Side-chain changes in a nanobody against a bacterial eL8-family protein

The target was a bacterial ribosomal protein eL8/eL30/eS12/Gadd45 domain-containing protein.

Target sequence: MSSEKNRRTANLLSICIKAGKTVRGFDSAVEAVRDGTACCVLTASDSSEKTVKEVGFYCGKFGIRHFRTELSKFDIGRLCGKETGVVAVTDKGFADGFERIISDGSQ

Starting nanobody, numbered sequentially rather than by an antibody scheme: EVQLVESGGGLVKPGGSLRLSCAASGFTFSDYIMAWFRQAPGKEREFVSAIYYIGRAEYADSVKGRFTISRDNAKNSLYLQMNSLRAEDTAVYYCARNRVGYNIRDPSTYDYWGQGTLVTVSS

In silico complex, binder last:
């Protein structure tokens, strides 16, 4: 079930990675949330519910936006070179971009 | 039974102020991200503001600087202070509970909604 949102998310993430504005993996993302460098955290569509709840806890505690995407761990791995269920975005402009894509109600 | 009951809506002139309240019951209020949405006639429900567990807030661009969301976890209450009201703020305002903890601007991530309170901004 590929969607326009899925394509837009992947394109933006590719640009964000090339700009050096991501950290990948649960531990690195949580560290970025705690130290204030994360502007949002993305979780993969197939991240475990435990992972999603843990990310949500830290994001909620530190007031960081959390987006669950339609991209799988495999999709994210193709973009950043390593399969992962969690990516922190360290730039506000990119984070705002992901928010606009996720919040867009058009089909 | 989860219940969200909004109050405080009414008729106000442009530039005026209103304070909305939402009384929550049937769940541990402090465990949830809470939000206000609004729906104008003929339009889709749109995000207004959300507040995280610890009181950090987010706002739609159209209301930043004019609206302030707050929560009182001891009273199980959510508030929206609306200042400098404009005609385009006319809508039914809904209190909502976020089910998932993410994608807080997307109404599909909310599992309980109040009945709504009408705000009319008219000269």
């Amino acid at each position: 079930m590929s969607s326009e949102k899925n394509r837009r998310t992947a394109n933006l993430l590719s640009i964000c990675i090339k700009a050096g504005k991501t950290v990948r993996g649960f531990d690195s993302a949580v560290e970025a949330v705690r130290d204030g460098t994360a502007c949002c955290v993305l979780t993969a569509s197939d991240s475990s519910e435990k992972t999603v709840k843990e990310v949500g806890f830290y994001c909620g505690k530190f007031g960081i936006r959390h987006f669950r995407t339609e991209l799988s761990k495999f999709d994210i791995g193709r973009l950043c070179g390593k399969e992962t269920g969690v990516v922190a975005v360290t730039d506000k402009g990119f984070a705002d971009g992901f928010e606009r894509i996720i919040s867009d109600g058009s089909q | 039974e989860v219940q969200l009951v909004e109050s405080g809506g009414g008729l106000v002139k442009p530039g005026g102020s209103l304070r909305l309240s939402c009384a929550a019951s049937g769940f541990t209020f402090s465990d949830y991200i809470m939000a206000w949405f609004r729906q104008a006639p003929g339009k889709e429900r749109e995000f207004v503001s959300a507040i995280y567990y610890i009181g950090r807030a987010e706002y739609a661009d159209s209301v930043k600087g004019r609206f302030t969301i707050s929560r009182d976890n001891a009273k199980n209450s959510l508030y929206l202070q609306m200042n400098s009201l404009r005609a385009e703020d006319t809508a039914v305002y809904y209190c909502a509970r976020n089910r998932v903890g993410y994608n807080i601007r997307d109404p599909s991530t909310y599992d309980y909604w109040g009945q709504g309170t009408l705000v009319t901004v008219s000269s």

All structures and binding effects here were computed, not measured, and may be mistaken.

The first mutant carried Ile54Asn in the binder's CDR2 loop, where isoleucine had rested against Lys61 and Phe62 of a target helix. The Ile54Asn form was predicted to perform better than the start, and it became the working design. Asn54 hydrogen-bonded to the backbone of target Phe62, while its neighbor Tyr53 gained contact with target Phe57 and a backbone-to-backbone hydrogen bond with target Gly60. Helix ends often expose backbone groups, which may explain why a small polar side chain suited this spot.

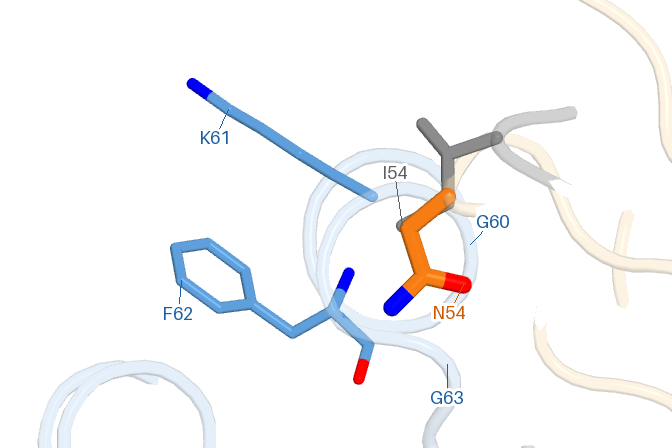
Ile54Asn near target Lys61 and Phe62, with the old side chain in gray, the new one in orange and target residues in blue. Dashes in these pictures mark polar contacts in a single prediction; some don't hold up in repeat predictions, and the text doesn't count them.

Asn103Trp changed a CDR3 residue that paired its backbone with that of His66, on a target strand, and hydrogen-bonded to the backbone of target Arg68. The predicted consequence was greatly weakened binding. The mutant could not be placed reliably on the target. Tryptophan probably could not reproduce the amide's bond, and its bulk may have disturbed the backbone pairing.

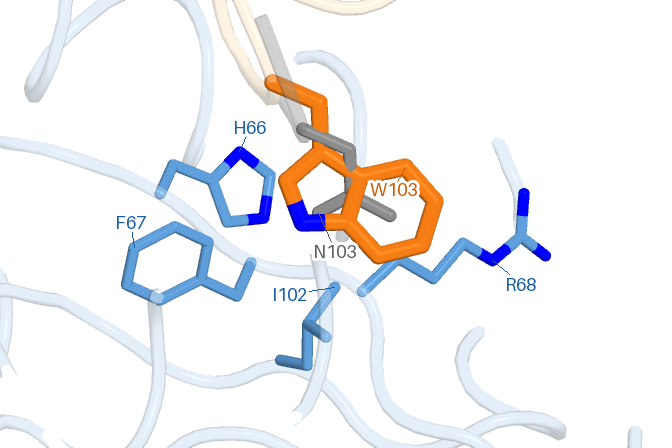
Asn103Trp beside target His66, Phe67, Arg68 and Ile102.

Tyr102Glu replaced the adjacent binder residue, which lay against target Val52, His66 and Arg68 and hydrogen-bonded to that arginine. In predicted binding, the advantage went to the working design by a wide margin. No dependable bound arrangement emerged. Although glutamate can pair with arginine, its charge apparently could not replace a broad aromatic surface.

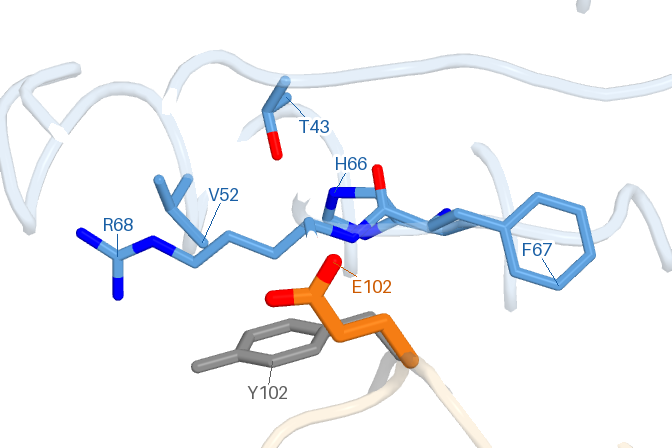
Tyr102Glu laid onto the earlier design's pose, near target Val52, His66 and Arg68.

Tyr52Phe+Gly101Trp altered CDR2 and CDR3 together. The binder's Tyr52 had touched target Gly60, Gly63 and Ile64, while its Gly101 only grazed target His66. Predicted binding roughly held, and neither change was kept. Phe52 retained the tyrosine's contacts and added target Arg65, and Trp101 reached target Lys53 while bonding through its backbone to His66. Binder Arg56 also no longer sat near the like-charged Arg65. The hydroxyl at position 52 seemed dispensable, though the two changes could have offset each other.

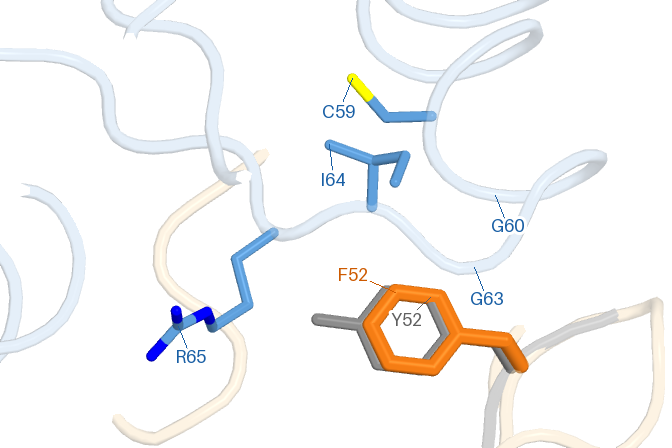
Tyr52Phe with target Gly60, Gly63, Ile64 and Arg65.

Next came Arg99Asp, at a CDR3 position with no lasting target contact. Relative to the working design, predicted affinity was raised, and the change was carried forward. Asp99 made no lasting contact either, but the backbone of binder Gly101 gained a hydrogen bond to target His66. The effect was presumably indirect, perhaps through loop shape or overall charge.

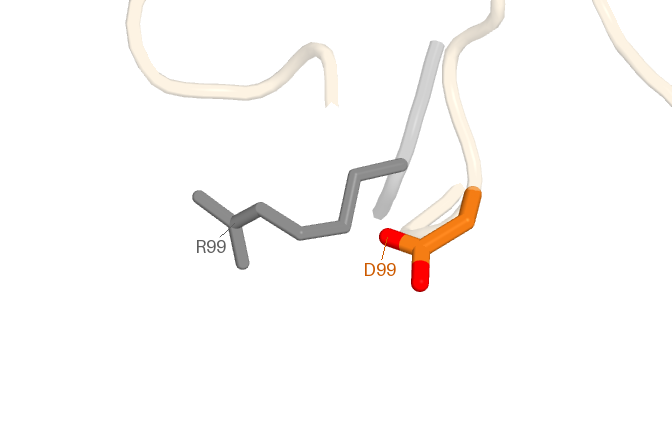
Arg99Asp in the binder, with no target residue close enough to draw.

Tyr52Asn exchanged the CDR2 ring that now leaned on target Gly63 and Ile64 for a short amide. According to the prediction, this made the binder far worse at holding the target. Its position in the complex became uncertain. Glycine leaves the target's backbone open to a flat ring, and asparagine was probably too small and polar to cover that patch.

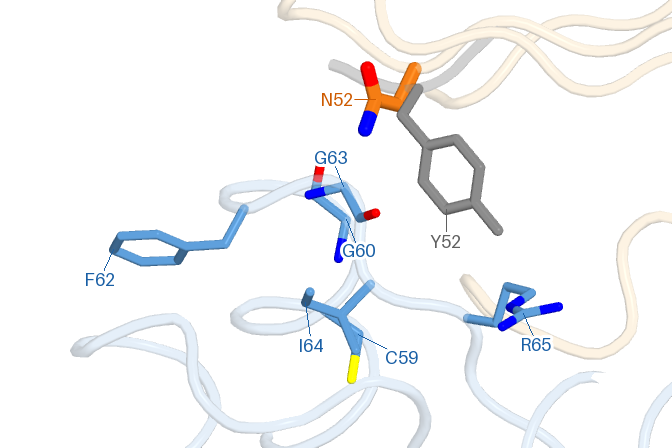
Tyr52Asn superimposed on the earlier design's pose, near target Gly60, Gly63 and Ile64.

Tyr102Phe removed the hydroxyl from the binder tyrosine that contacted target Val52, His66 and Arg68. The Tyr102Phe form was predicted to perform about on a par with the working design, which kept its tyrosine. Phenylalanine met the same residues but lacked the hydrogen bond to Arg68, suggesting that the ring did most of the work.

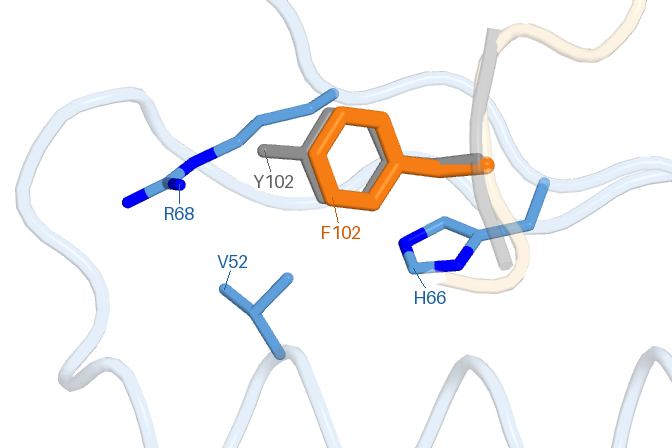
Tyr102Phe against target Val52, His66 and Arg68.

Tyr52Lys put a flexible, positively charged side chain where the binder's ring met target Gly63 and Ile64. The computed consequence was much weaker binding, and no trustworthy complex was obtained. Like asparagine, lysine lacked the flat face this patch seemed to need, and its charge may also have been unwelcome near target Arg65.

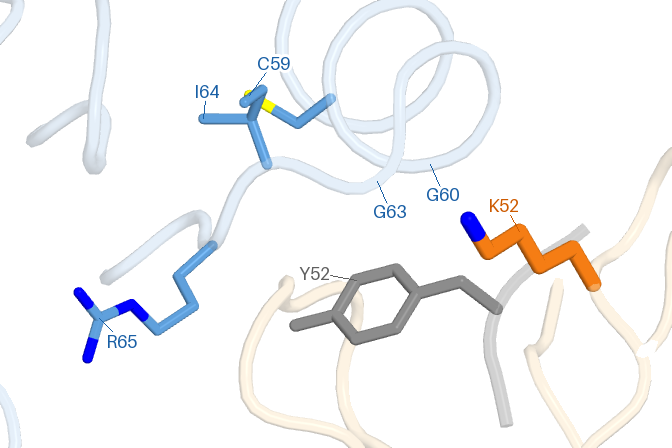
Tyr52Lys beside target Gly60, Gly63, Ile64 and Arg65.

Tyr102Trp enlarged the binder ring that sat on target Val52, His66 and Arg68. The predicted comparison strongly favored the working design. Tryptophan still touched those residues, but the hydrogen bond to Arg68 disappeared, as did the one from binder Gly101 to target His66. Since phenylalanine had given up the Arg68 bond at little cost, the likelier problem was a larger ring nudging the loop out of place.

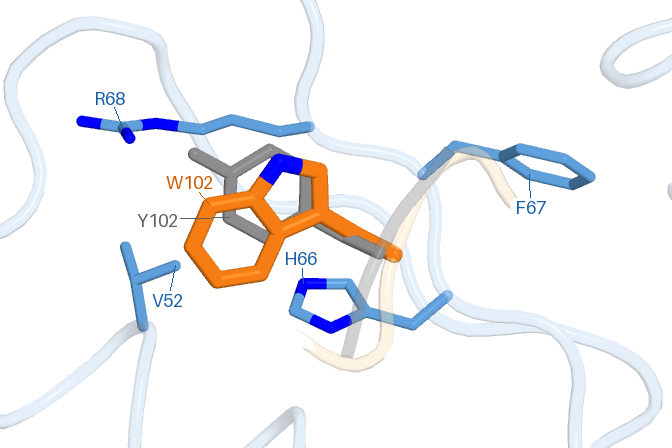
Tyr102Trp with target Val52, His66, Phe67 and Arg68.

Ile33Glu changed a CDR1 residue that only brushed target Gly60. Predicted binding worsened sharply, and the binder had no well-defined placement. So slight a contact did not explain the loss. Isoleucine may have supported the neighboring binder loops, or a charge may have been costly to bury there.

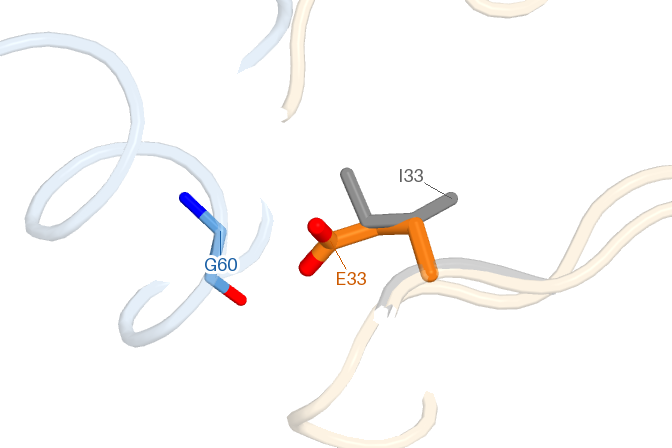
Ile33Glu laid onto the earlier design's pose, beside target Gly60.

Gly101Ser+Asn103Tyr involved two CDR3 residues whose backbones bonded to target His66, with Asn103 also bonding to the backbone of target Arg68. Expected affinity fell far below that of the working design, and the bound geometry was unresolved. The earlier Asn103Trp result made the bulky tyrosine a suspect, but the serine's share could not be separated.

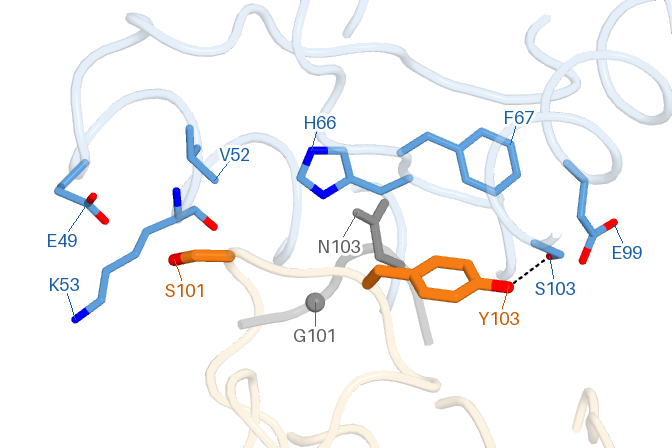
Gly101Ser+Asn103Tyr amid target Val52, Lys53, His66, Phe67 and Glu99.

In Tyr52Ser+Val100His, the binder's tyrosine had covered target Gly63 and Ile64, and its valine had just reached target Gly56. The prediction made this mutant much worse at holding the target, with no convincing fit between the proteins. Loss of the ring at position 52 was a plausible cause, although the histidine may have contributed.

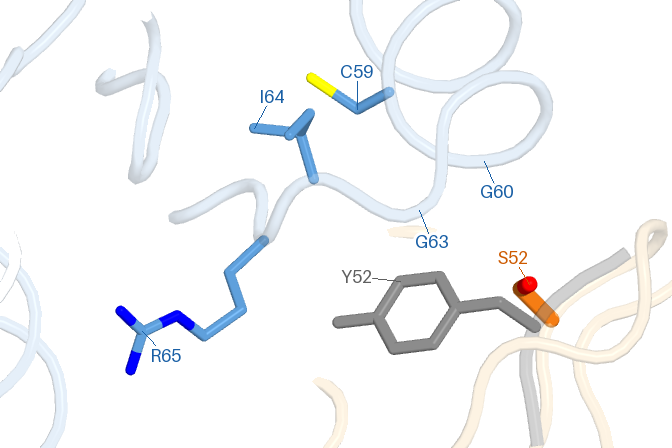
Tyr52Ser near target Gly60, Gly63, Ile64 and Arg65.

Asn103Gly removed the side chain from the binder residue that bonded to the backbones of target His66 and Arg68. The Asn103Gly form was predicted to perform far worse than the working design, and it yielded no reliable complex. Excess bulk therefore could not explain every loss here. Asparagine probably supplied both a well-placed amide and a backbone less floppy than glycine's.

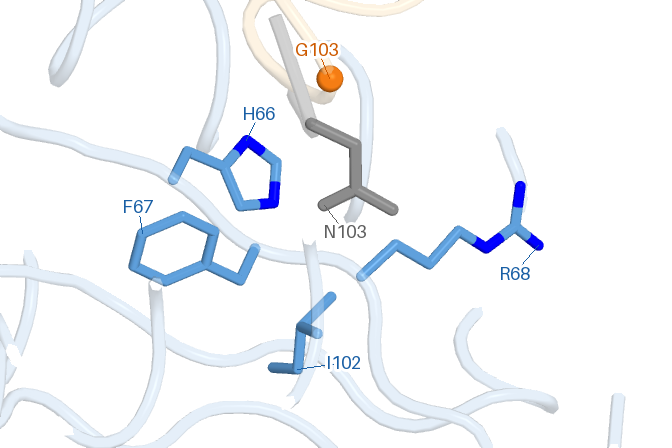
Asn103Gly alongside target His66, Phe67, Arg68 and Ile102.

Tyr53Leu+Arg56Lys changed two CDR2 residues. Tyr53 had touched target Gly60 and Lys61 and shared a backbone hydrogen bond with Gly60, while Arg56 had lain against target Gly63 and bonded to its backbone. The predicted consequence was greatly strengthened binding, and both changes entered the working design. Leu53 and Lys56 made the same contacts as their predecessors, leaving the gain unexplained. The smaller side chains may have fitted more easily, but neither could be credited alone.

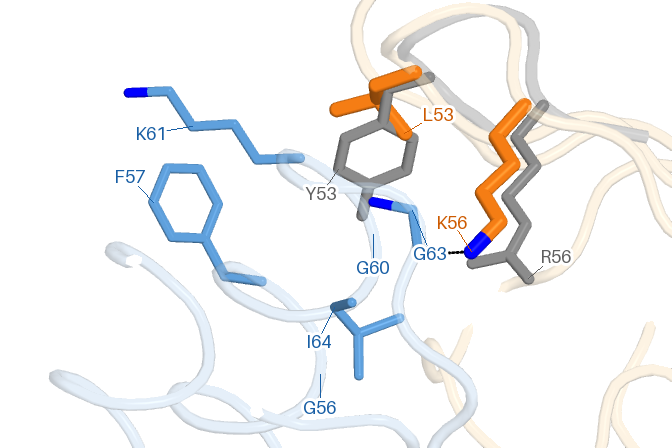
Tyr53Leu+Arg56Lys with target Phe57, Gly60, Lys61 and Gly63.

Arg105Asn replaced a CDR3 arginine that rested on target Glu99 and formed a salt bridge with it. In computed binding, the working design held a large advantage. Asn105 had no persistent target contact, and binder Gly101 lost its hydrogen bond to target His66. The shorter, neutral side chain apparently gave up a charge pair that had also steadied the loop.

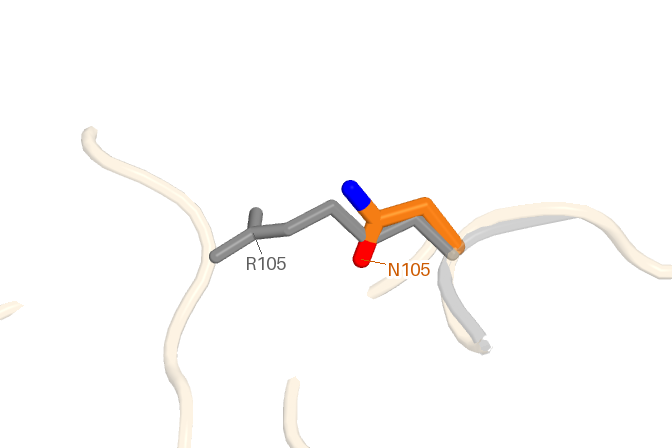
Arg105Asn with the old binder laid onto the new pose and no target residue close enough to draw.

Tyr52Ser+Asn54Trp returned to CDR2, where Tyr52 contacted target Gly60, Gly63 and Ile64, and Asn54 touched target Lys61 and Phe62 while bonding to the latter's backbone. Modelled binding worsened greatly, with no credible placement on the target. Losing either the ring or the amide could have been responsible, so this said little about tryptophan alone.

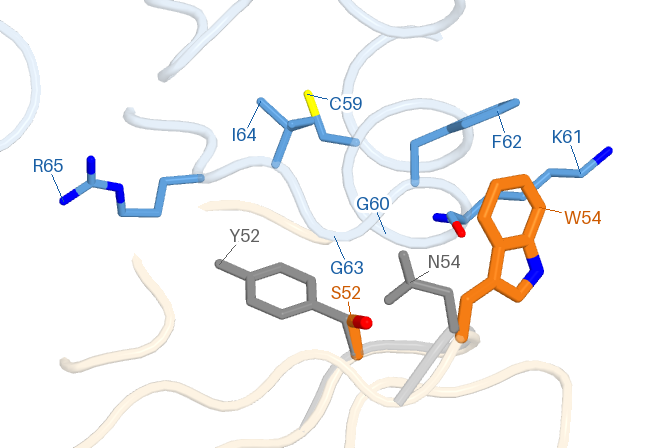
Tyr52Ser+Asn54Trp superimposed on the earlier design's pose, along target Cys59 through Arg65.

Gly101Thr added a small branched side chain to the binder residue whose backbone bonded to target His66. Predicted affinity was neither appreciably raised nor lowered, and glycine stayed. Thr101 touched target Gly56 and hydrogen-bonded to His66. There seemed to be room for a side chain here, but little reward for filling it.

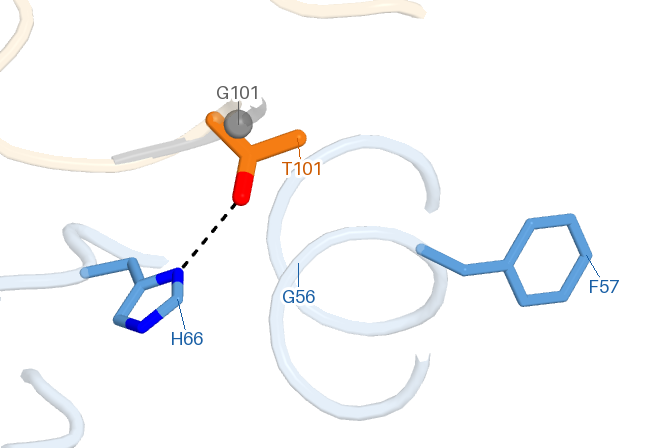
Gly101Thr near target Gly56, Phe57 and His66.

The best design of the series carried Tyr53Leu+Ile54Asn+Arg56Lys+Arg99Asp. It was predicted to bind far better than the start, and its interface was modelled with confidence.

Its sequence: EVQLVESGGGLVKPGGSLRLSCAASGFTFSDYIMAWFRQAPGKEREFVSAIYLNGKAEYADSVKGRFTISRDNAKNSLYLQMNSLRAEDTAVYYCARNDVGYNIRDPSTYDYWGQGTLVTVSS

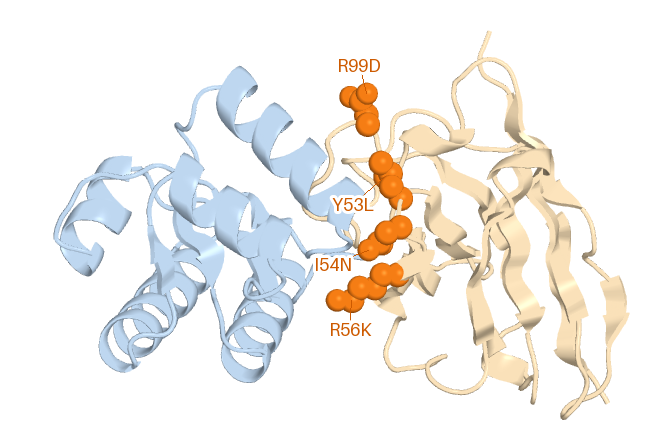
The whole final complex, with the target in pale blue, the binder in pale orange and side chains that differ from the start as orange spheres.

Overall, the predictions favored a binder that met this target's exposed backbone with flat rings and well-placed hydrogen bonds. At the target's helix end and loop, from Gly60 to Ile64, they favored an aromatic ring at binder position 52 and asparagine over isoleucine at 54. Leu53 and Lys56 were favored as a pair, bonding to the backbones of target Gly60 and Gly63.

Along the target strand from His66 to Arg68, the predictions favored tyrosine or phenylalanine at binder position 102 and asparagine at 103, with binder Arg105 nearby to pair with target Glu99. Binder position 101 tolerated threonine, and aspartate did better than arginine at binder position 99 despite making no steady contact. The binder changes to avoid, on these predictions, were a small polar or charged residue at 52, glutamate or tryptophan at 102, glycine or a bulky ring at 103, loss of the salt bridge at 105, and glutamate in place of Ile33.